Redesigning a small helical binder against a PqqD family protein, one round at a time

The target is a PqqD family protein from Gammaproteobacteria, and its sequence here may be only one domain of the full protein: MNHLQSIIGRATQVCYTQIAHDEIVILNPIDENFYHLNESAVDLWLSLETPKTVLELAQVLAKKYAGHAKLYQQDVIDWIDDTKQKGILITMENVNATTHA
The binder is an 85-residue miniprotein, which began as: MSAAELRELGFSESTVEFLYSSPEIKLIARMVREGEVTPEEWAEGLLEVVRERAAAGLPPISFAEFIAVLRRKRAERLRREGLLQ

The predicted pose of the binder on its target:
């Protein structure tokens, strides 16, 4: 399962494009499915242009929609679990989260 | 509000069912998986279809039109590379 320090990334084989300000369409060419992301999931997906921890993803939502990151942590975890099951996100090896210096 | 609310804002049930059961979706996925079109061509082609159909007041995606656009983009690339006449 995902911990707050688990590092999340986009699966490398997927294609995506943003078709409206709050809509992204994703193809996973392996399972041959299209997926649609809505408003908040768009924010998370766009922030994953670079890998981020679960906590950092909750902070993305907290910054945009107000409130403490803790309010969003479980929703982010649930979204990650569902979206990993679709094969369009991955959990990377458990390394200490760091910024590039 | 919750993860259920986030999930309810996705595609309509009819749009989702169509995507899962369409032979066109499987063909498009194979075109990308087998390298017949690039991920960039896929993204540009989808935007082209969405924009053209929005201008006509139609639902945003026609997979038949998307396949035709992808085939055109592939042919254009192969001609630039000298692999087609």
């Amino acid at each position: 399962m995902n911990h707050l320090q688990s590092i999340i990334g986009r699966a490398t084989q997927v294609c995506y494009t943003q078709i409206a300000h709050d809509e992204i369409v994703i193809l996973n060419p392996i399972d041959e499915n299209f997926y649609h992301l809505n408003e908040s999931a768009v924010d998370l997906w766009l922030s994953l242009e670079t890998p981020k921890t679960v906590l950092e993803l909750a902070q993305v939502l907290a910054k945009k929609y107000a409130g403490h990151a803790k309010l969003y942590q479980q929703d982010v975890i649930d979204w990650i679990d569902d979206t990993k099951q679709k094969g369009i996100l991955i959990t990377m090896e458990n390394v200490n989260a760091t910024t590039h210096a | 509000m919750s993860a259920a609310e986030l999930r309810e804002l996705g595609f309509s049930e009819s749009t989702v069912e169509f995507l899962y059961s369409s032979p066109e979706i499987k063909l498009i996925a194979r075109m990308v998986r087998e390298g017949e079109v690039t991920p960039e061509e896929w993204a540009e082609g989808l935007l082209e279809v969405v924009r053209e159909r929005a201008a006509a007041g139609l639902p945003p995606i026609s997979f038949a039109e998307f396949i035709a656009v992808l085939r055109r983009k592939r042919a254009e690339r192969l001609r630039r590379e000298g692999l087609l006449q």
All structures and binding changes described here come from computer models; none of them was measured in a lab.

Round 1 changed lysine 73 to arginine on the starting design. Lys73 sat in the binder's last helix and made no lasting contact with the target.

Predicted affinity was about the same, so the starting design remained the best design so far. Arg73 found no lasting target contact either, although the modelled pose shifted and the binder's Leu6 came away from the target's Ser40. The mutation swapped one positively charged side chain for another at a position away from the interface, which probably explains why so little changed.

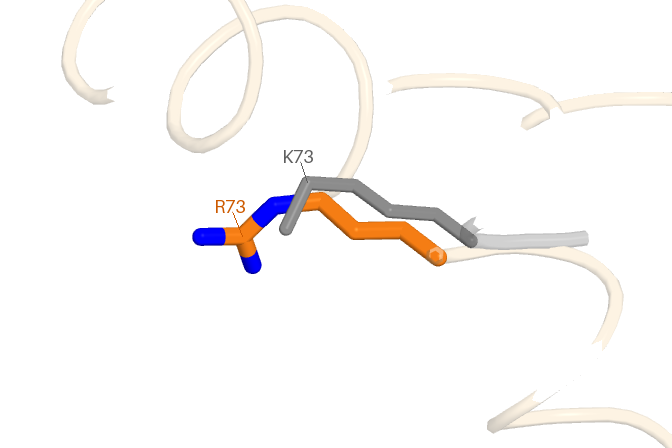
Close-up of lysine 73 to arginine, with the old side chain in gray and the new one in orange; target residues would be blue, but none is close enough to be drawn. Throughout, dashed lines are the polar contacts of just the one model drawn; a bond that most other predictions lack is treated as absent in the text.

Round 2 changed glutamate 17 to valine, again on the starting design. Glu17 lay in the loop leading into the binder's short strand, and it had no lasting contact with the target.

This mutation was predicted to improve binding, and it was carried forward. Val17 now touched the target's Tyr35, Leu37, Trp79, Thr83 and Lys86. Nearby, Phe18 gained a backbone-to-backbone hydrogen bond with His36, Phe11 reached Tyr72 and Thr15 reached Ser40. A likely reason is that this patch is largely greasy, so an uncharged valine can settle where a charged glutamate did not.

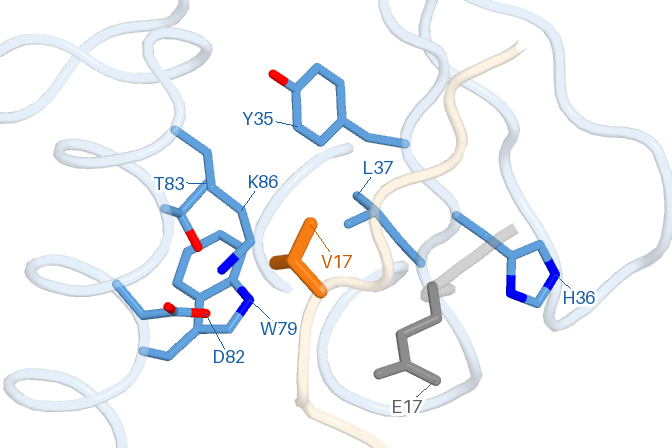
Close-up of glutamate 17 to valine, with target residues Tyr35, His36, Leu37, Trp79, Asp82, Thr83 and Lys86.

Round 3 took the best design so far, now carrying Val17, and changed threonine 15 to leucine. Thr15 sat in the binder's second helix, where it touched the target's Ser40 and its backbone hydrogen-bonded to Trp79.

The mutation was computed to be strongly unfavorable and was dropped. In the shifted pose, Leu15 rested against His36, the backbone hydrogen bond to Trp79 was gone, and Val17 lost Leu37, Thr83 and Lys86. The larger side chain may have been accommodated only by moving away from contacts that mattered more.

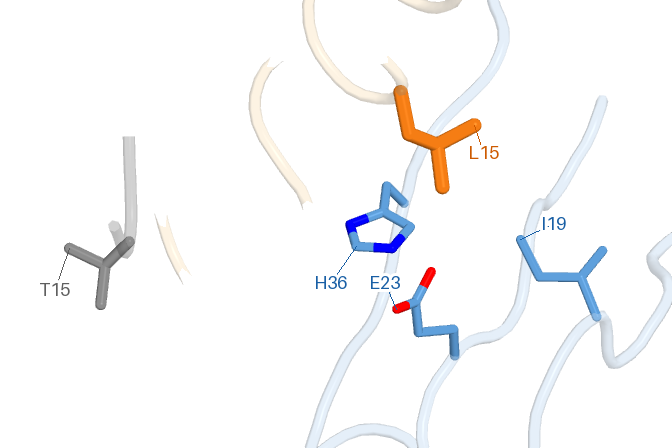
Close-up of threonine 15 to leucine, with target residues Ile19, Glu23 and His36.

Round 4 combined three mutations: serine 14 to alanine, leucine 19 to isoleucine and phenylalanine 66 to tyrosine. Ser14, in the second helix, hydrogen-bonded to the target's Asn38. Leu19, in the binder's strand, touched Asn33 and Tyr35, while Phe66, in the last helix, lay against Phe34.

Together they brought a large predicted loss, and none was kept. Ala14 touched Ser40 but could no longer make the side-chain hydrogen bond to Asn38. Ile19 contacted Phe34, Tyr35 and His36 and gained a backbone hydrogen bond with Phe34, and Tyr66 stayed against Phe34. Elsewhere, Thr15 lost Ser40, Val17 lost Thr83 and Tyr20 lost His36. With three changes made at once, the blame can't be assigned to any one of them.

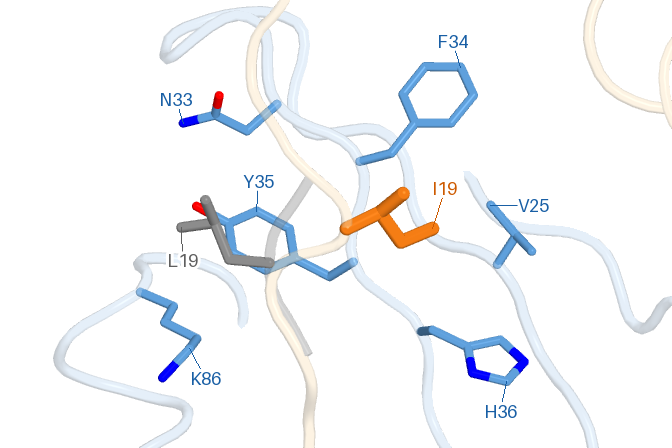
Close-up of leucine 19 to isoleucine, with target residues Val25, Asn33, Phe34, Tyr35, His36 and Lys86.

Round 5 also combined three: valine 17 to glutamate, tryptophan 42 to phenylalanine and alanine 43 to isoleucine. Val17 held the contacts gained in round 2. Trp42, in the fourth helix, reached across the target's Cys15, Tyr16, Thr17, Val25, Ile26, Leu27 and Phe34. Its neighbor Ala43 only grazed Tyr16 and Thr17.

Predicted affinity was far lower, and the best design so far stood. The model could not place this variant on the target with any confidence, so there are no new contacts to interpret. Returning a charge to position 17, shrinking a central aromatic and enlarging a small residue could each have hurt, but this round can't separate them.

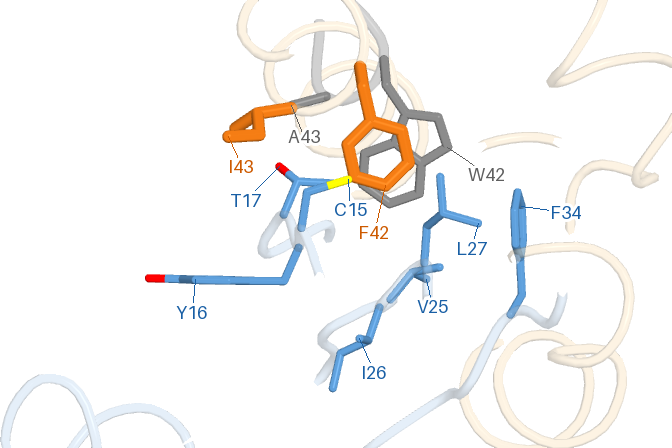
Close-up of tryptophan 42 to phenylalanine and alanine 43 to isoleucine, with target residues Cys15, Tyr16, Thr17, Val25, Ile26, Leu27 and Phe34.

Round 6 changed phenylalanine 18 to tyrosine. Phe18 began the binder's strand and shared a backbone-to-backbone hydrogen bond with the target's His36.

There was essentially no predicted change, and Phe18 stayed. Tyr18 had only slight contact with Phe34 and Tyr35, the backbone hydrogen bond was no longer seen, and Phe11 lost Tyr72. Those losses might have been expected to cost something, so the contacts don't explain the even result.

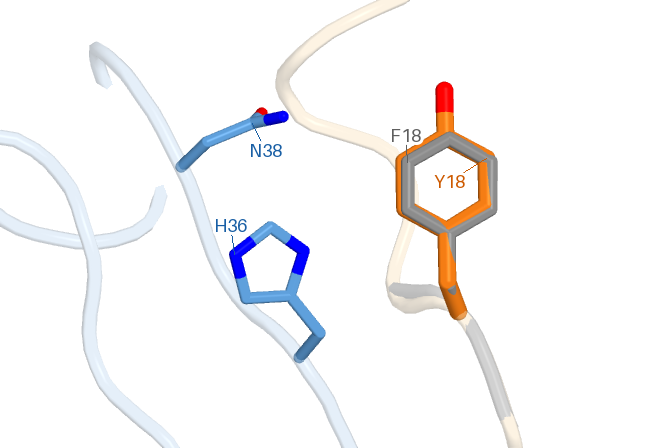
Close-up of phenylalanine 18 to tyrosine, with target residues His36 and Asn38.

Round 7 changed phenylalanine 63 to glutamate. Phe63, in the last helix, lay against the target's Phe34.

Predicted affinity again held level, so the mutation was not adopted. Glu63 made no lasting contact, while the binder's Arg7 formed a new salt bridge with Asp75. That new charge pairing may have offset the lost aromatic contact, or the contact may have been worth little to begin with.

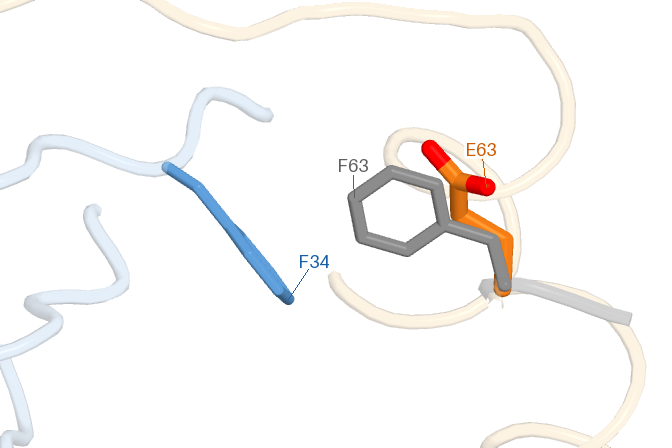
Close-up of phenylalanine 63 to glutamate, with target residue Phe34.

Round 8 changed alanine 43 to threonine, testing by itself a position that had been part of round 5. Ala43 still only grazed Tyr16 and Thr17 of the target.

The mutation was predicted to impair binding severely, and it was rejected. Thr43 had no lasting contact, the pose shifted, and the second helix and loop suffered: Phe11 lost Asp75, Thr15 lost Ser40 and Val17 lost Thr83. Threonine is bulkier than alanine, so it may simply have taken up room that this closely approached spot lacks.

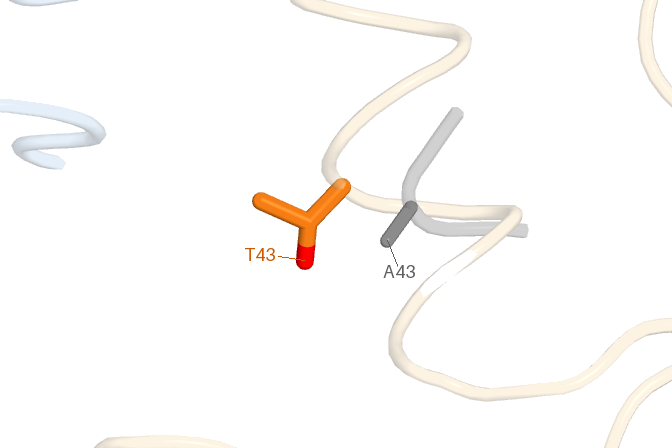
Close-up of alanine 43 to threonine, with no target residue close enough to be drawn.

Round 9 changed phenylalanine 11 to leucine. Phe11, in the second helix, touched the target's Ser40, Leu61, Tyr72 and Asp75.

Binding was computed to be about the same, and Phe11 was retained. Leu11 kept Ser40 and Asp75 but not Leu61 or Tyr72. In a shifted pose, Val16 gained Tyr35 and Leu19 gained Phe34, while Thr15 lost Ser40 and Val17 lost Tyr35 and Leu37. The smaller leucine is still greasy, and the gains and losses around it may have roughly cancelled.

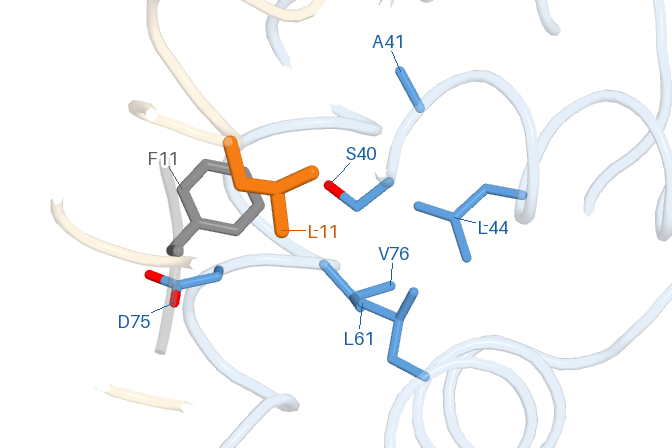
Close-up of phenylalanine 11 to leucine, with target residues Ser40, Ala41, Leu44, Leu61, Asp75 and Val76.

Round 10 changed proline 39 to serine. Pro39, in the fourth helix, rested against the target's Cys15.

This was a predicted loss, so proline stayed. Ser39 still touched Cys15, but Phe11 lost Tyr72, Thr15 lost Ser40 and Tyr20 lost His36. Serine is smaller and more polar, which may make it a poorer partner for Cys15, though the direct contact alone doesn't account for the drop.

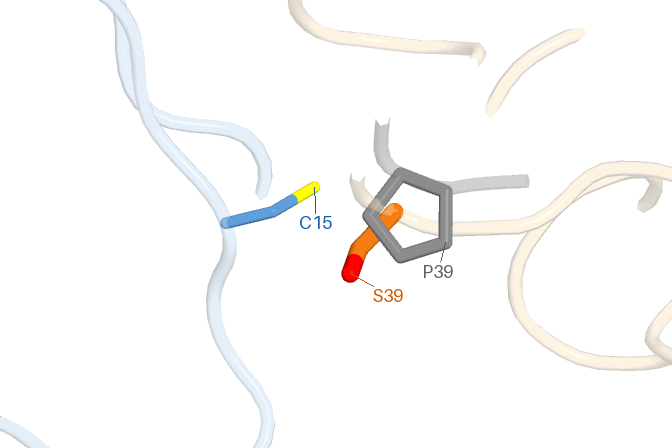
Close-up of proline 39 to serine, with target residue Cys15.

Round 11 changed leucine 19 to valine, at a strand position also altered in round 4. Leu19 touched the target's Asn33 and Tyr35.

Predicted affinity was higher, and Val19 joined Val17 in the best design so far. Val19 kept both contacts and added Lys86. Thr15 now touched Trp79 and Val32 touched Pro29, although Ser21 lost its hydrogen bond to Asn33 and Arg33 lost a contact with Glu32. The shorter side chain may fit this part of the strand more easily.

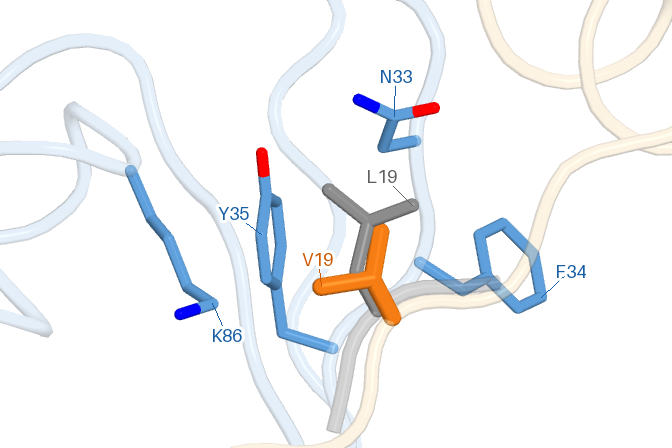
Close-up of leucine 19 to valine, with target residues Asn33, Phe34, Tyr35 and Lys86.

Round 12 changed valine 17 to tryptophan. In this design, Val17 touched the target's Tyr35, Leu37 and Lys86.

The change was computed to be unfavorable, and valine was kept. Trp17 made only glancing contact with Phe34, Tyr35 and His36, while Thr15 lost Trp79 and Val19 lost Lys86. Tryptophan is greasy too, so its much greater size is the likelier problem.

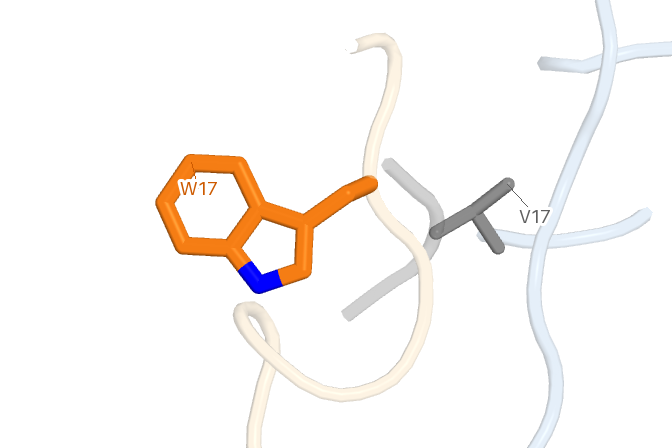
Close-up of valine 17 to tryptophan, with no target residue close enough to be drawn.

Round 13 changed leucine 46 to glutamine. Leu46, in the fourth helix, lay against the target's Thr17, Ile19 and Val25.

A large predicted loss followed, and the mutation was discarded. Gln46 touched only Thr17, and a new contact between Tyr20 and Phe34 did not make up for it. Ile19 and Val25 are greasy, and a polar glutamine is probably a poor match for them.

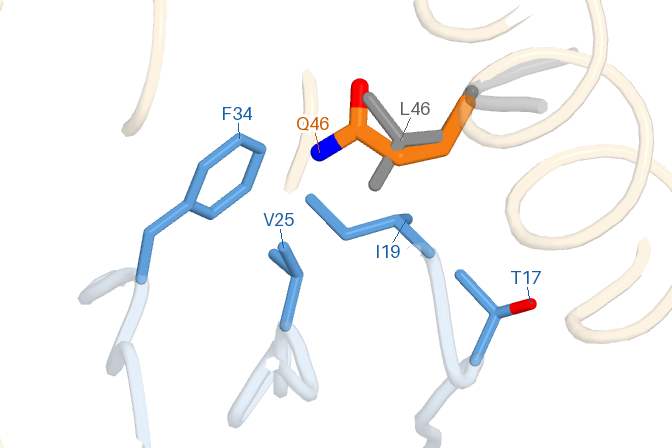
Close-up of leucine 46 to glutamine, with target residues Thr17, Ile19, Val25 and Phe34.

Round 14 changed arginine 7 to glutamate. Arg7, in the first helix, formed a salt bridge with the target's Glu39.

Predicted affinity barely moved, and arginine remained. Glu7 made no lasting contact, as expected when a negative charge replaces the positive partner of a glutamate. The lost salt bridge seems to have contributed little.

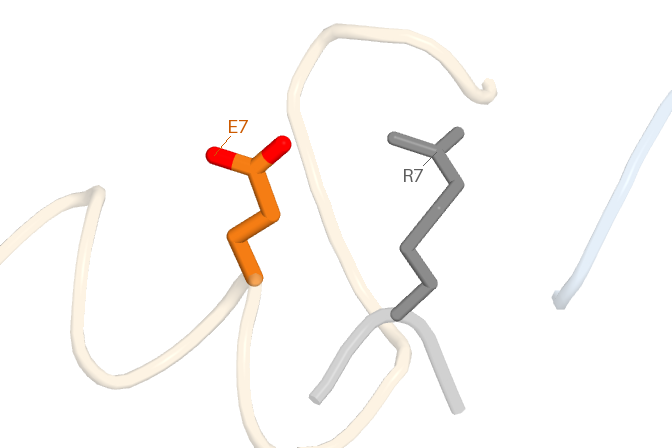
Close-up of arginine 7 to glutamate, with no target residue close enough to be drawn.

Round 15 changed valine 32 to alanine. Val32, in the third helix, touched the target's Leu27 and Pro29.

The model predicted much weaker binding, so Val32 stayed. Ala32 only skimmed Cys15, Leu27 and Pro29. Ile25 lost Asn33, Arg33 lost Pro29 and Pro39 lost Cys15, while Ser21 gained a hydrogen bond to the backbone of Glu32. Alanine is probably too small to fill the space valine had occupied.

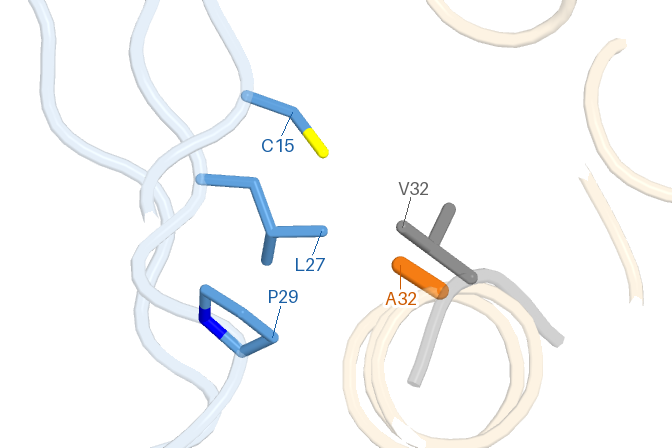
Close-up of valine 32 to alanine, with target residues Cys15, Leu27 and Pro29.

Round 16 combined serine 14 to alanine, threonine 15 to leucine and valine 16 to alanine. Ser14 touched the target's Glu39, Thr15 touched Trp79, and Val16 brushed His36 and Asn38.

The trio was predicted to improve binding, and all three were carried forward. Leu15 now lay against Ser40, Ala41, Leu44, Asp75 and Trp79, with its backbone hydrogen-bonded to Trp79. Ala14 formed backbone-to-backbone hydrogen bonds with Ser40 and Ala41, and Ala16 made only light contacts. Leu15 had failed alone in round 3, when residue 19 was still leucine. Smaller neighbors may have given it room, but no variant separates these effects.

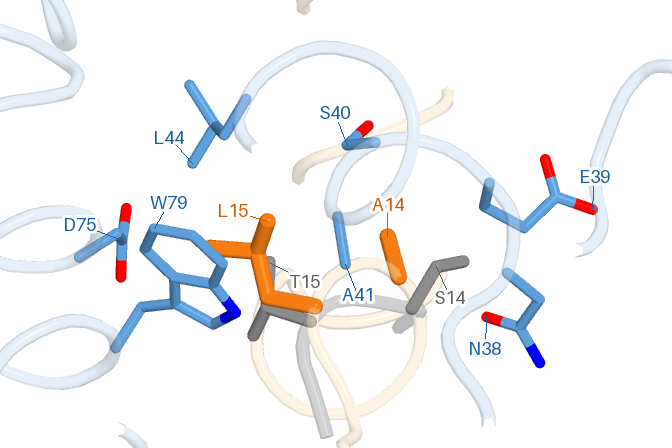
Close-up of threonine 15 to leucine and serine 14 to alanine, with target residues Asn38, Glu39, Ser40, Ala41, Leu44, Asp75 and Trp79.

Round 17 changed leucine 47 to arginine. Leu47, in the fourth helix, touched the target's Thr17 and Ile19.

The predicted result was a tie, so leucine was kept. Arg47 gave up Ile19 but hydrogen-bonded to Thr17, which Trp42 now touched as well. The new polar contact may have paid for the lost greasy one.

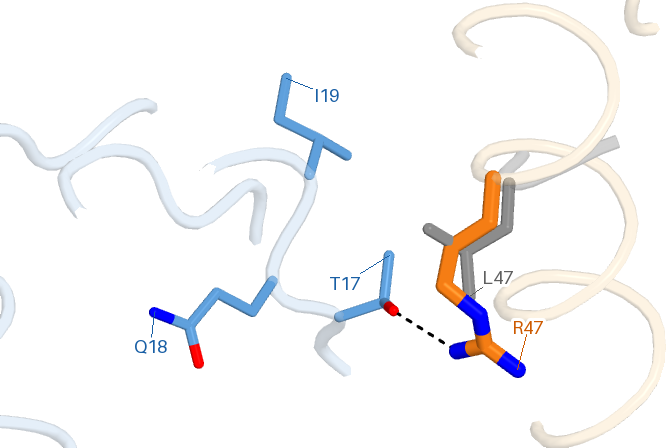
Close-up of leucine 47 to arginine, with target residues Thr17, Gln18 and Ile19.

Round 18 changed tyrosine 20 to methionine. Tyr20, in the strand, touched the target's His36 and shared a backbone-to-backbone hydrogen bond with Phe34.

Predicted affinity was unchanged to any meaningful degree, and Tyr20 stayed. Met20 kept the backbone hydrogen bond and touched Phe34 instead of His36, while Phe11 lost Leu61, Val32 lost Pro29 and Arg33 lost Ile30. The preserved backbone bond may be part of why the swap was tolerated.

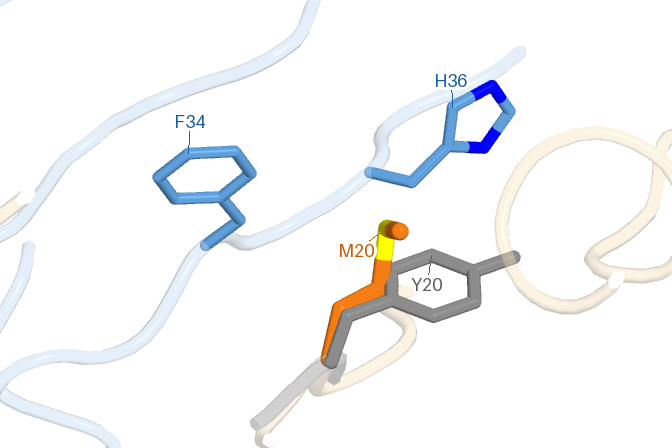
Close-up of tyrosine 20 to methionine, with target residues Phe34 and His36.

The overall best was therefore the design from round 16, carrying Ala14, Leu15, Ala16, Val17 and Val19. Its predicted affinity was far higher than that of the starting design, and its modelled interface was confident. Its sequence is: MSAAELRELGFSEALAVFVYSSPEIKLIARMVREGEVTPEEWAEGLLEVVRERAAAGLPPISFAEFIAVLRRKRAERLRREGLLQ

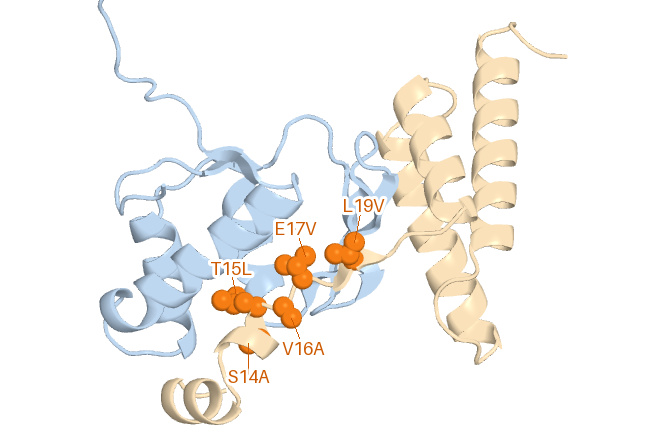
The whole final complex, with the target in pale blue, the binder in pale orange and the side chains that differ from the start shown as orange spheres.

What this target wants, according to the predictions, is a greasy, closely fitted binder surface. On the fourth helix, position 46 favors leucine over polar glutamine against the target's Thr17, Ile19 and Val25. Position 43 should stay small, since threonine alone was costly. Proline is favored over serine at 39. Trp42 has the broadest reach in that helix and is worth keeping, though its only replacement was tested alongside other changes. On the third helix, position 32 needs valine's bulk rather than alanine beside Leu27 and Pro29.

Around the target's Tyr35, Leu37 and Lys86, position 17 favors a mid-sized greasy side chain: valine did better than glutamate in round 2 and better than tryptophan in round 12. Valine also beat leucine at 19; isoleucine there was tried only in a losing combination. Leucine at 15 looks useful beside Ser40, Leu44 and Trp79, but only with Ala14, Ala16 and Val19 already present or added together, and its benefit can't be separated from theirs.

Positions 7, 11, 18, 20, 47, 63 and 73 each tolerated the one substitution tested, so they offer some freedom, though not proof that anything will do. The main things to avoid are polar side chains at 46, extra bulk at 43 or 17, and lost bulk at 32.